Reading the interface of a minibinder against a bacterial DUF433 domain-containing protein

Target, the DUF433 domain-containing protein: MSYQDIITIEPDKRGGKPCIRRMRITVYDVLGWLASGMSYAEILEDFPELTEDDIRACLEFAADREHRLVATVGAA

Starting binder, 90 residues: PNRQEARDALEKYFKEQEATPLARQRIFRILDSIIASLEEMFENIIENSSSEEDKEEYREIFKQNVADLYGNRKIIPALIREFEKLEAQQ

Predicted starting complex, target first:
Amino acid sequence: MSYQDIITIEPDKRGGKPCIRRMRITVYDVLGWLASGMSYAEILEDFPELTEDDIRACLEFAADREHRLVATVGAA
Amino acid sequence: PNRQEARDALEKYFKEQEATPLARQRIFRILDSIIASLEEMFENIIENSSSEEDKEEYREIFKQNVADLYGNRKIIPALIREFEKLEAQQ
């Protein structure tokens, strides 16, 4: 699955930042929550509209083109 | 500030934080990957736009998104630490 199936850009929303499925949640919001130490389960509990695939799409969006560091979550 | 100036300022910031050359390299690889993803999405949007005025607006929005990324000094280093934890675990 490509992140382009989940992540959208709308010029009038969040300054044109990439958002999940036309929601107001940006890729950077999700990455920030992960970076703060939240687990997938904690994120999904707080935002039940999201799915694991949505979180993985954010990581794929940030993935090294060589699929080293960022892709480990998706590959594991 | 233009993209290169923003990039140079960010690198100076991480040097001042005593990030190793390897850590700085990893940070910028992730930034470049995010920018490549943004570029791919914006190119598709611009290609499908019907007016040159809209295309120019999207190009400016893209440039602003890139500048905002270089201005965010917290998220990328924190992500690197998180990814390193995941790689060290199973």

The binder's helix 2 lies across a hydrophobic patch that includes target Tyr3, Ile9, Pro18 and Phe61, with target Asp64 and Arg65 offering charged partners. Helix 3 meets the target loop from Pro11 to Lys17, and helix 4 rests on target Leu31 and Ala35. Every structure and binding outcome here is a model's prediction, and none comes from an experiment. Mutations are always in the binder, and each step is compared with the current lead, meaning the best design so far.

Step 1. M41F, in helix 2, gives a predicted loss. Binder Met41 nestles against target Tyr3, Ile7, Thr8, Ile9 and Phe61, and phenylalanine reaches much the same surface, trading Thr8 for Gln4. Elsewhere, binder Ile34 leaves target Phe61 and binder Arg29 loses its salt bridge to target Asp64. Despite some new hydrogen bonds, the rigid ring may seat the helix less well than a flexible chain does.

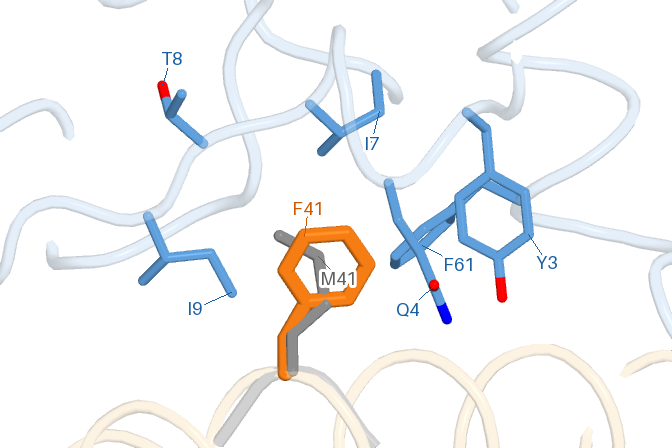
M41F among target Tyr3, Gln4, Ile7, Thr8, Ile9 and Phe61, with the old side chain gray, the new one orange and target residues blue. Here and below, any dashes link polar atoms that lie close in one sampled model; a bond that most other predictions lack is treated as absent in the text.

Step 2. I75L, in helix 4, brings a large predicted gain and becomes the current lead. Both side chains touch target Leu31, so the contacts alone do not explain the size of the effect. Leucine branches farther from the backbone and generally suits a helix better, which may improve the fit.

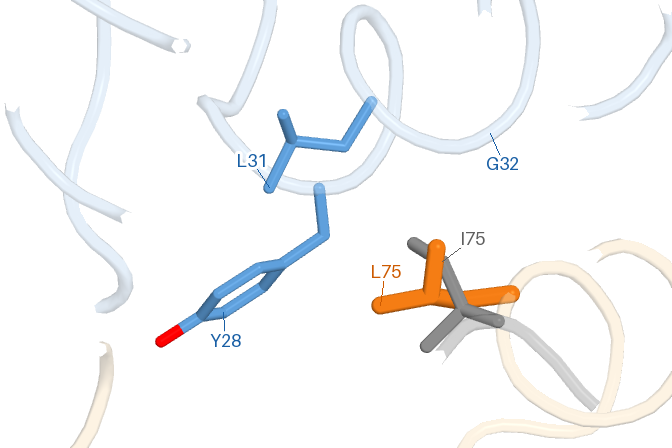
I75L beside target Tyr28, Leu31 and Gly32.

Step 3. A36P in helix 2 and N72D in a loop together produce a predicted loss. Binder position 36 gives up a faint contact with target Arg65, while position 72 still only grazes target Tyr28. Binder Asn65 and Asp68 both let go of target Lys17. Proline is a plausible culprit because it interrupts a helix's backbone hydrogen bonds, but it is not tested alone.

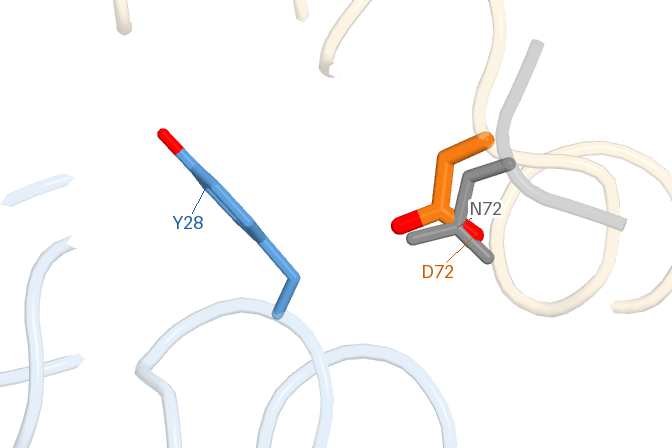
N72D near target Tyr28.

Step 4. With Y58I and I61Y in helix 3, the result is a large predicted loss. Both original residues lean on target Pro11, and the variant cannot be placed reliably on the target. Exchanging the aromatic and aliphatic side chains preserves composition but may put bulk where the target loop has no room for it.

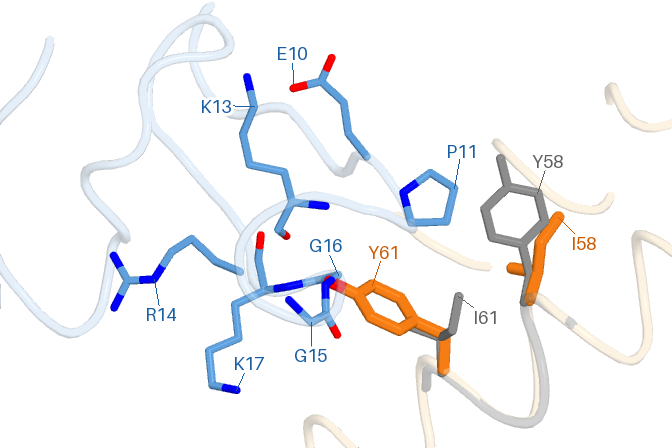
Y58I and I61Y laid onto the earlier design's pose, with target Glu10, Pro11, Lys13, Arg14, Gly15, Gly16 and Lys17.

Step 5. Pairing M41I with F42W in helix 2 leads to a large predicted loss. Binder Ile41 retains only target Ile9 from methionine's broad footprint, whereas binder Trp42 extends beyond Ile9 to target Pro11 and Gly16. Binder Ile61 loses its own contact with Pro11, which suggests that tryptophan crowds a neighbor, though either mutation could be responsible.

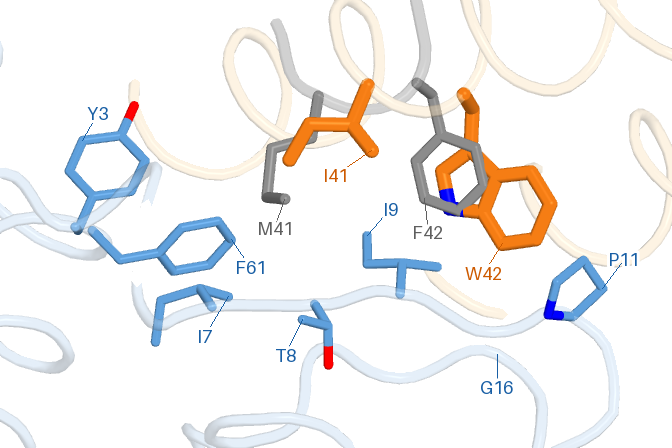
M41I and F42W with target Tyr3, Ile7, Thr8, Ile9, Pro11, Gly16 and Phe61.

Step 6. M41L leaves predicted binding about level, and the current lead keeps methionine. Like isoleucine, leucine here touches only target Ile9. The smaller footprint is therefore unlikely to explain step 5 by itself, leaving isoleucine's branching or the tryptophan as better suspects.

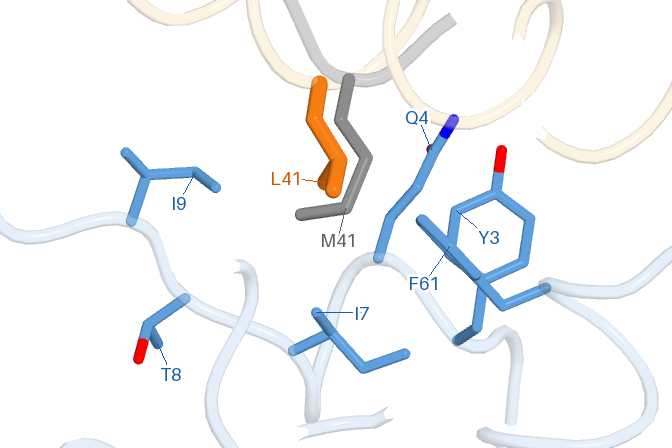
M41L with target Tyr3, Gln4, Ile7, Thr8, Ile9 and Phe61.

Step 7. S33F and S37W in helix 2, plus E82Y in helix 4, come out as a large predicted loss. In the current lead, binder Ser33 sits against target Asp64, and binder Ser37 tucks beside target Tyr3 and Phe61, hydrogen bonding to the latter's backbone. Binder Glu82 just brushes target Ala35. The variant has no dependable bound arrangement, perhaps because large rings cannot fit where the serines approach so closely.

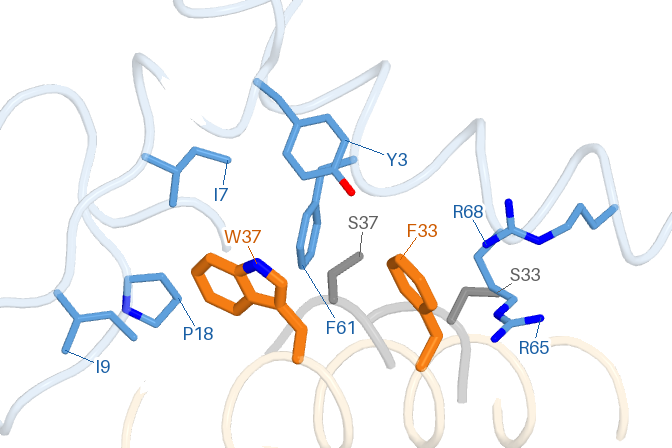
S37W and S33F with target Tyr3, Ile7, Ile9, Pro18, Phe61, Arg65 and Arg68.

Step 8. I30L in helix 2, with I61L and A67V in helix 3, yields a predicted gain, and all three enter the current lead. Binder Leu30 settles onto target Ala62, which isoleucine hardly reaches, and binder Leu61 adds target Gly16 while keeping Pro11. Position 67 has no lasting target contact either way. Closer nonpolar packing may outweigh the contacts that binder Asn65 loses with target Gly15 and Lys17, but no single mutation can take the credit.

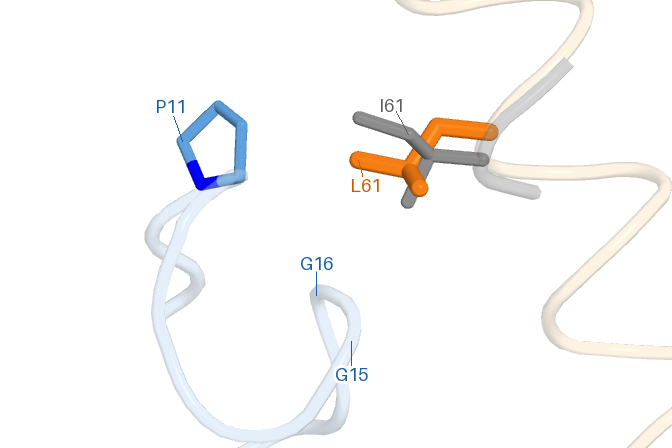
I61L against target Pro11, Gly15 and Gly16.

Step 9. E43Q in helix 2 and D54E in helix 3 make essentially no predicted difference and are not kept. Neither position engages the target steadily before or after, consistent with mild substitutions away from the interface.

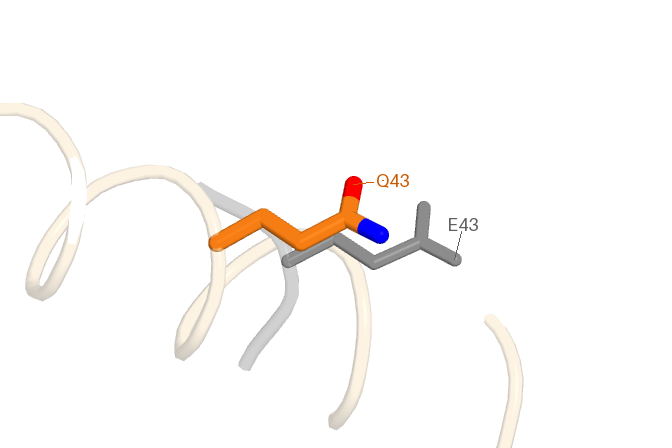
E43Q, with no target residue close enough to draw.

Step 10. Combining S37E, L61F and L79F results in a large predicted loss. In the current lead, binder Ser37 hydrogen bonds to the backbone of target Phe61, binder Leu61 fits against target Pro11 and Gly16, and binder Leu79 skims target Ala35. The variant's placement is too uncertain to read new contacts. One possible cost is forcing a longer, charged glutamate into serine's tight spot.

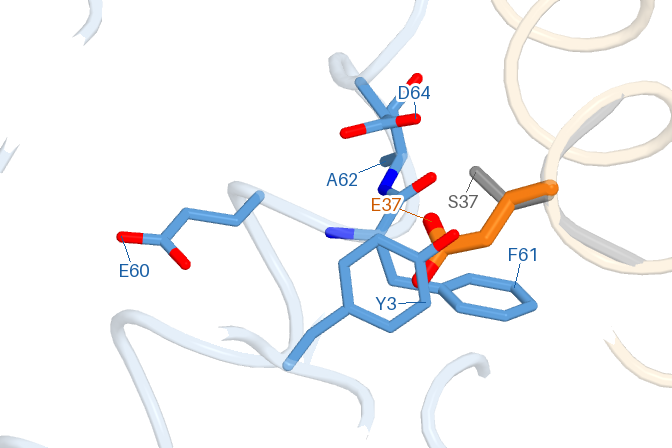
S37E superimposed on the earlier design's pose, with target Tyr3, Glu60, Phe61, Ala62 and Asp64.

Step 11. For S33E, F42L and L61F, the prediction is a large loss. These alter the binder's hydrogen bond partner for the backbone of target Ala62, its ring on target Ile9 and its leucine on target Pro11, respectively. No trustworthy complex emerges. Glutamate might be repelled by nearby target Asp64, although L61F, shared with step 10, is also suspect.

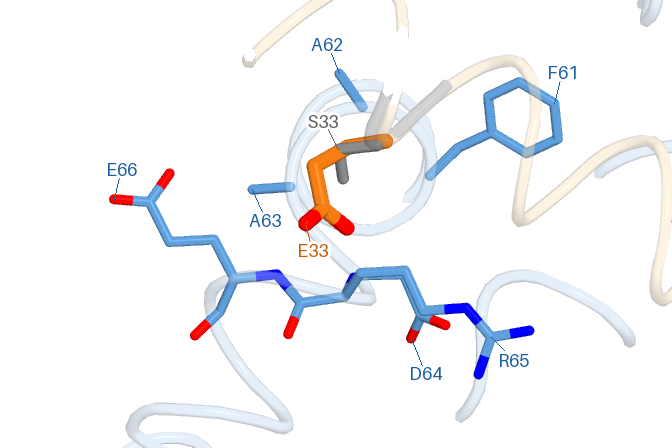
S33E overlaid on the earlier design's pose, with target Phe61, Ala62, Ala63, Asp64, Arg65 and Glu66.

Step 12. S37V, L75Y and E82Y add up to a large predicted loss. Binder Val37 touches target Tyr3, Phe61 and Arg65 but has no hydroxyl for serine's hydrogen bond, and binder Glu40 loses its bonds to target Tyr3 and Gln4. In helix 4, Tyr75 keeps target Tyr28 but leaves Leu31, while Tyr82 stays on target Ala35. Both the disrupted polar network and the lost Leu31 packing could contribute.

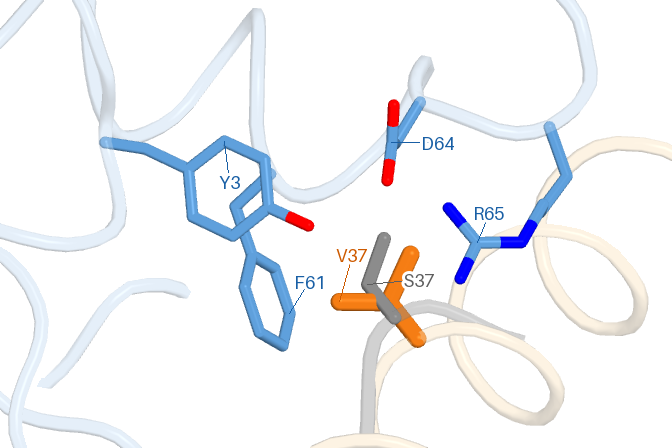
S37V with target Tyr3, Phe61, Asp64 and Arg65.

Step 13. L38W in helix 2 with E82V in helix 4 registers a large predicted loss. Binder Leu38 lies against target Pro18 and Phe61, and binder Glu82 against target Ala35, but the variant finds no convincing position. Tryptophan may be too big for leucine's space, though its effect cannot be separated from valine's.

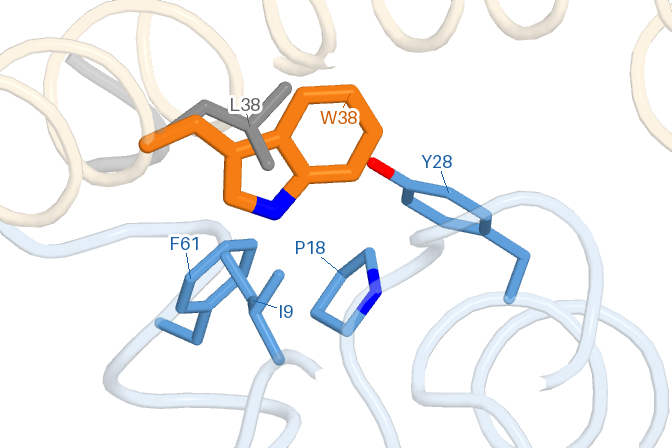
L38W laid onto the earlier design's pose, with target Ile9, Pro18, Tyr28 and Phe61.

Step 14. L61Q and E82I together show a large predicted loss. Binder Gln61 replaces leucine's packing against target Pro11 and Gly16 with a hydrogen bond to Pro11's backbone and a contact with Gly15. Binder Ile82 reaches target Leu31 as well as Ala35. The whole binder shifts and its Met41 leaves target Tyr3, so the new contacts may come at the expense of the overall fit.

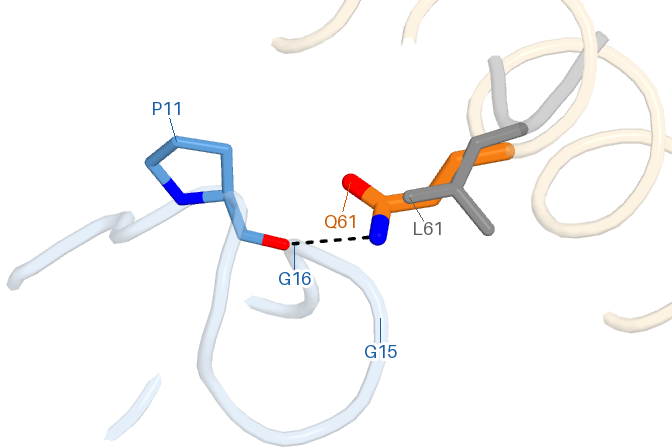
L61Q with target Pro11, Gly15 and Gly16, the old binder laid onto the new pose.

Step 15. L30I and E82F deliver a predicted gain, and the current lead takes both. Binder position 30 returns to isoleucine and a marginal touch on target Ala62. Binder Phe82 takes over glutamate's contact with target Ala35, and binder Glu40 gains a salt bridge to target Arg65. A nonpolar ring plausibly covers alanine's methyl group better than a charged side chain does, but the mutations are not isolated. Leu30 appears dispensable in this setting.

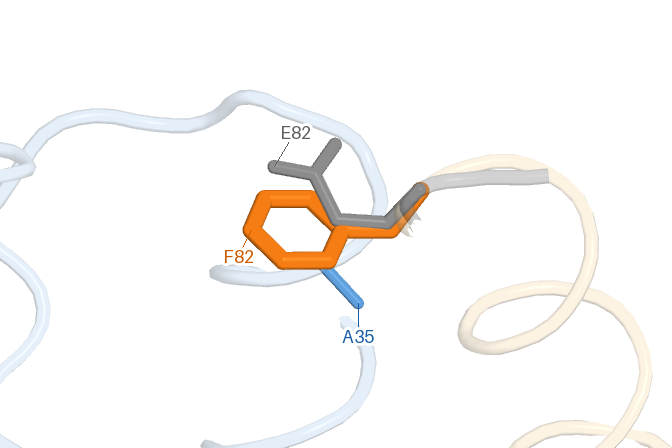
E82F beside target Ala35.

Step 16. From S33I and L61Y comes a large predicted loss. Binder Ile33 presses on target Ala62, Ala63 and Asp64, which serine only brushes, while binder Tyr61 keeps target Pro11 but loses Gly16. The contacts do not clearly explain so large an effect. Isoleucine may shield polar groups from water, or tyrosine may fit the loop poorly.

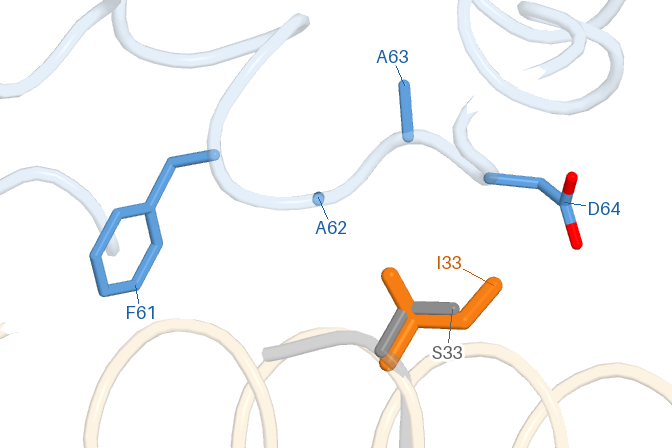
S33I with target Phe61, Ala62, Ala63 and Asp64.

Step 17. R29S, E57L and N72D are roughly neutral in the prediction, so the current lead stands. Serine removes binder Arg29's salt bridge to target Asp64, binder Leu57 makes firmer contact with target Pro11, and binder position 72 stays at the fringe of target Tyr28. Either the bridge matters little or the new packing offsets it. Tolerance of N72D here adds to the suspicion of proline in step 3.

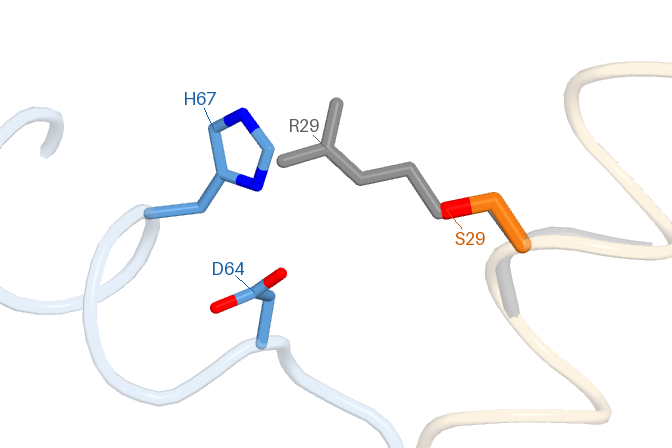
R29S near target Asp64 and His67.

Step 18. After I34L and A36K in helix 2, predicted binding is about unchanged, and neither is carried forward. Binder Leu34 keeps target Tyr28, Phe61 and Ala62 and adds Leu31, while binder Lys36 finds no stable partner. Binder Glu40 loses its hydrogen bond to target Gln4, so small changes may cancel.

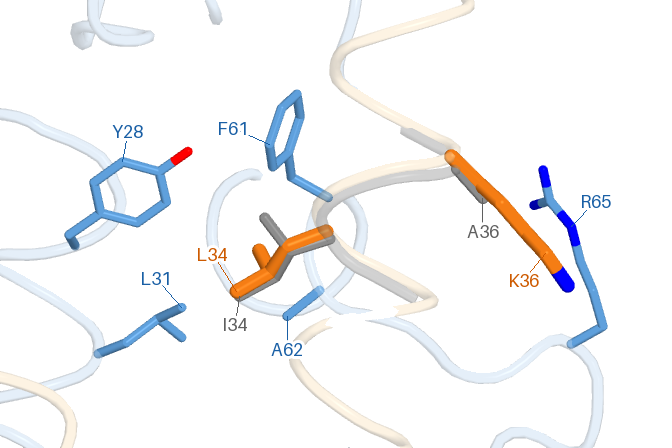
I34L and A36K with target Tyr28, Leu31, Phe61, Ala62 and Arg65.

The best design overall is the one from step 15. It carries I61L, A67V, I75L and E82F, and shows a large predicted gain over the start, with a confidently modelled interface.

Final binder: PNRQEARDALEKYFKEQEATPLARQRIFRILDSIIASLEEMFENIIENSSSEEDKEEYRELFKQNVVDLYGNRKLIPALIRFFEKLEAQQ

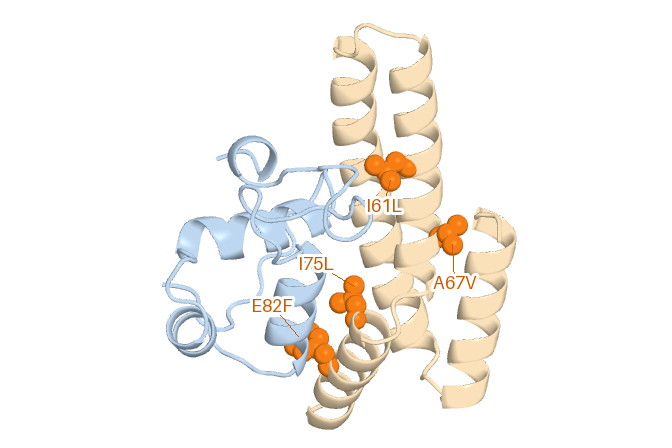
The whole final complex, with the target pale blue, the binder pale orange and side chains that differ from the start as orange spheres.

So what does this target want? The predictions favor a closely fitted hydrophobic face with a few polar anchors. On binder helix 2, Ile34 and Leu38 cover target Phe61, while Met41, Phe42 and Ile45 gather on target Ile9. Leucine is tolerated at 34 and 41. The binder's small Ser37 bonds to the backbone of target Phe61, and its acidic Glu40 engages target Tyr3, Gln4 and Arg65.

On helix 3, the favored arrangement puts binder Tyr58 and an aliphatic Leu61 on target Pro11. Binder Asn65 bonds to the target loop's backbone, Asp68 pairs with target Lys17, and Leu69 meets target Tyr28, though these last positions are never varied. On helix 4, binder Leu75 against target Tyr28 and Leu31 has the clearest support, since that mutation gives a large predicted gain alone. Binder Phe82 over target Ala35 is favored as part of a pair.

The predictions argue against phenylalanine at binder position 41. With less certainty, because the mutations come in combinations, they also disfavor proline within helix 2, larger replacements for Ser33 and Ser37, tryptophan at 38 or 42, aromatic residues or glutamine at 61, and tyrosine at 75.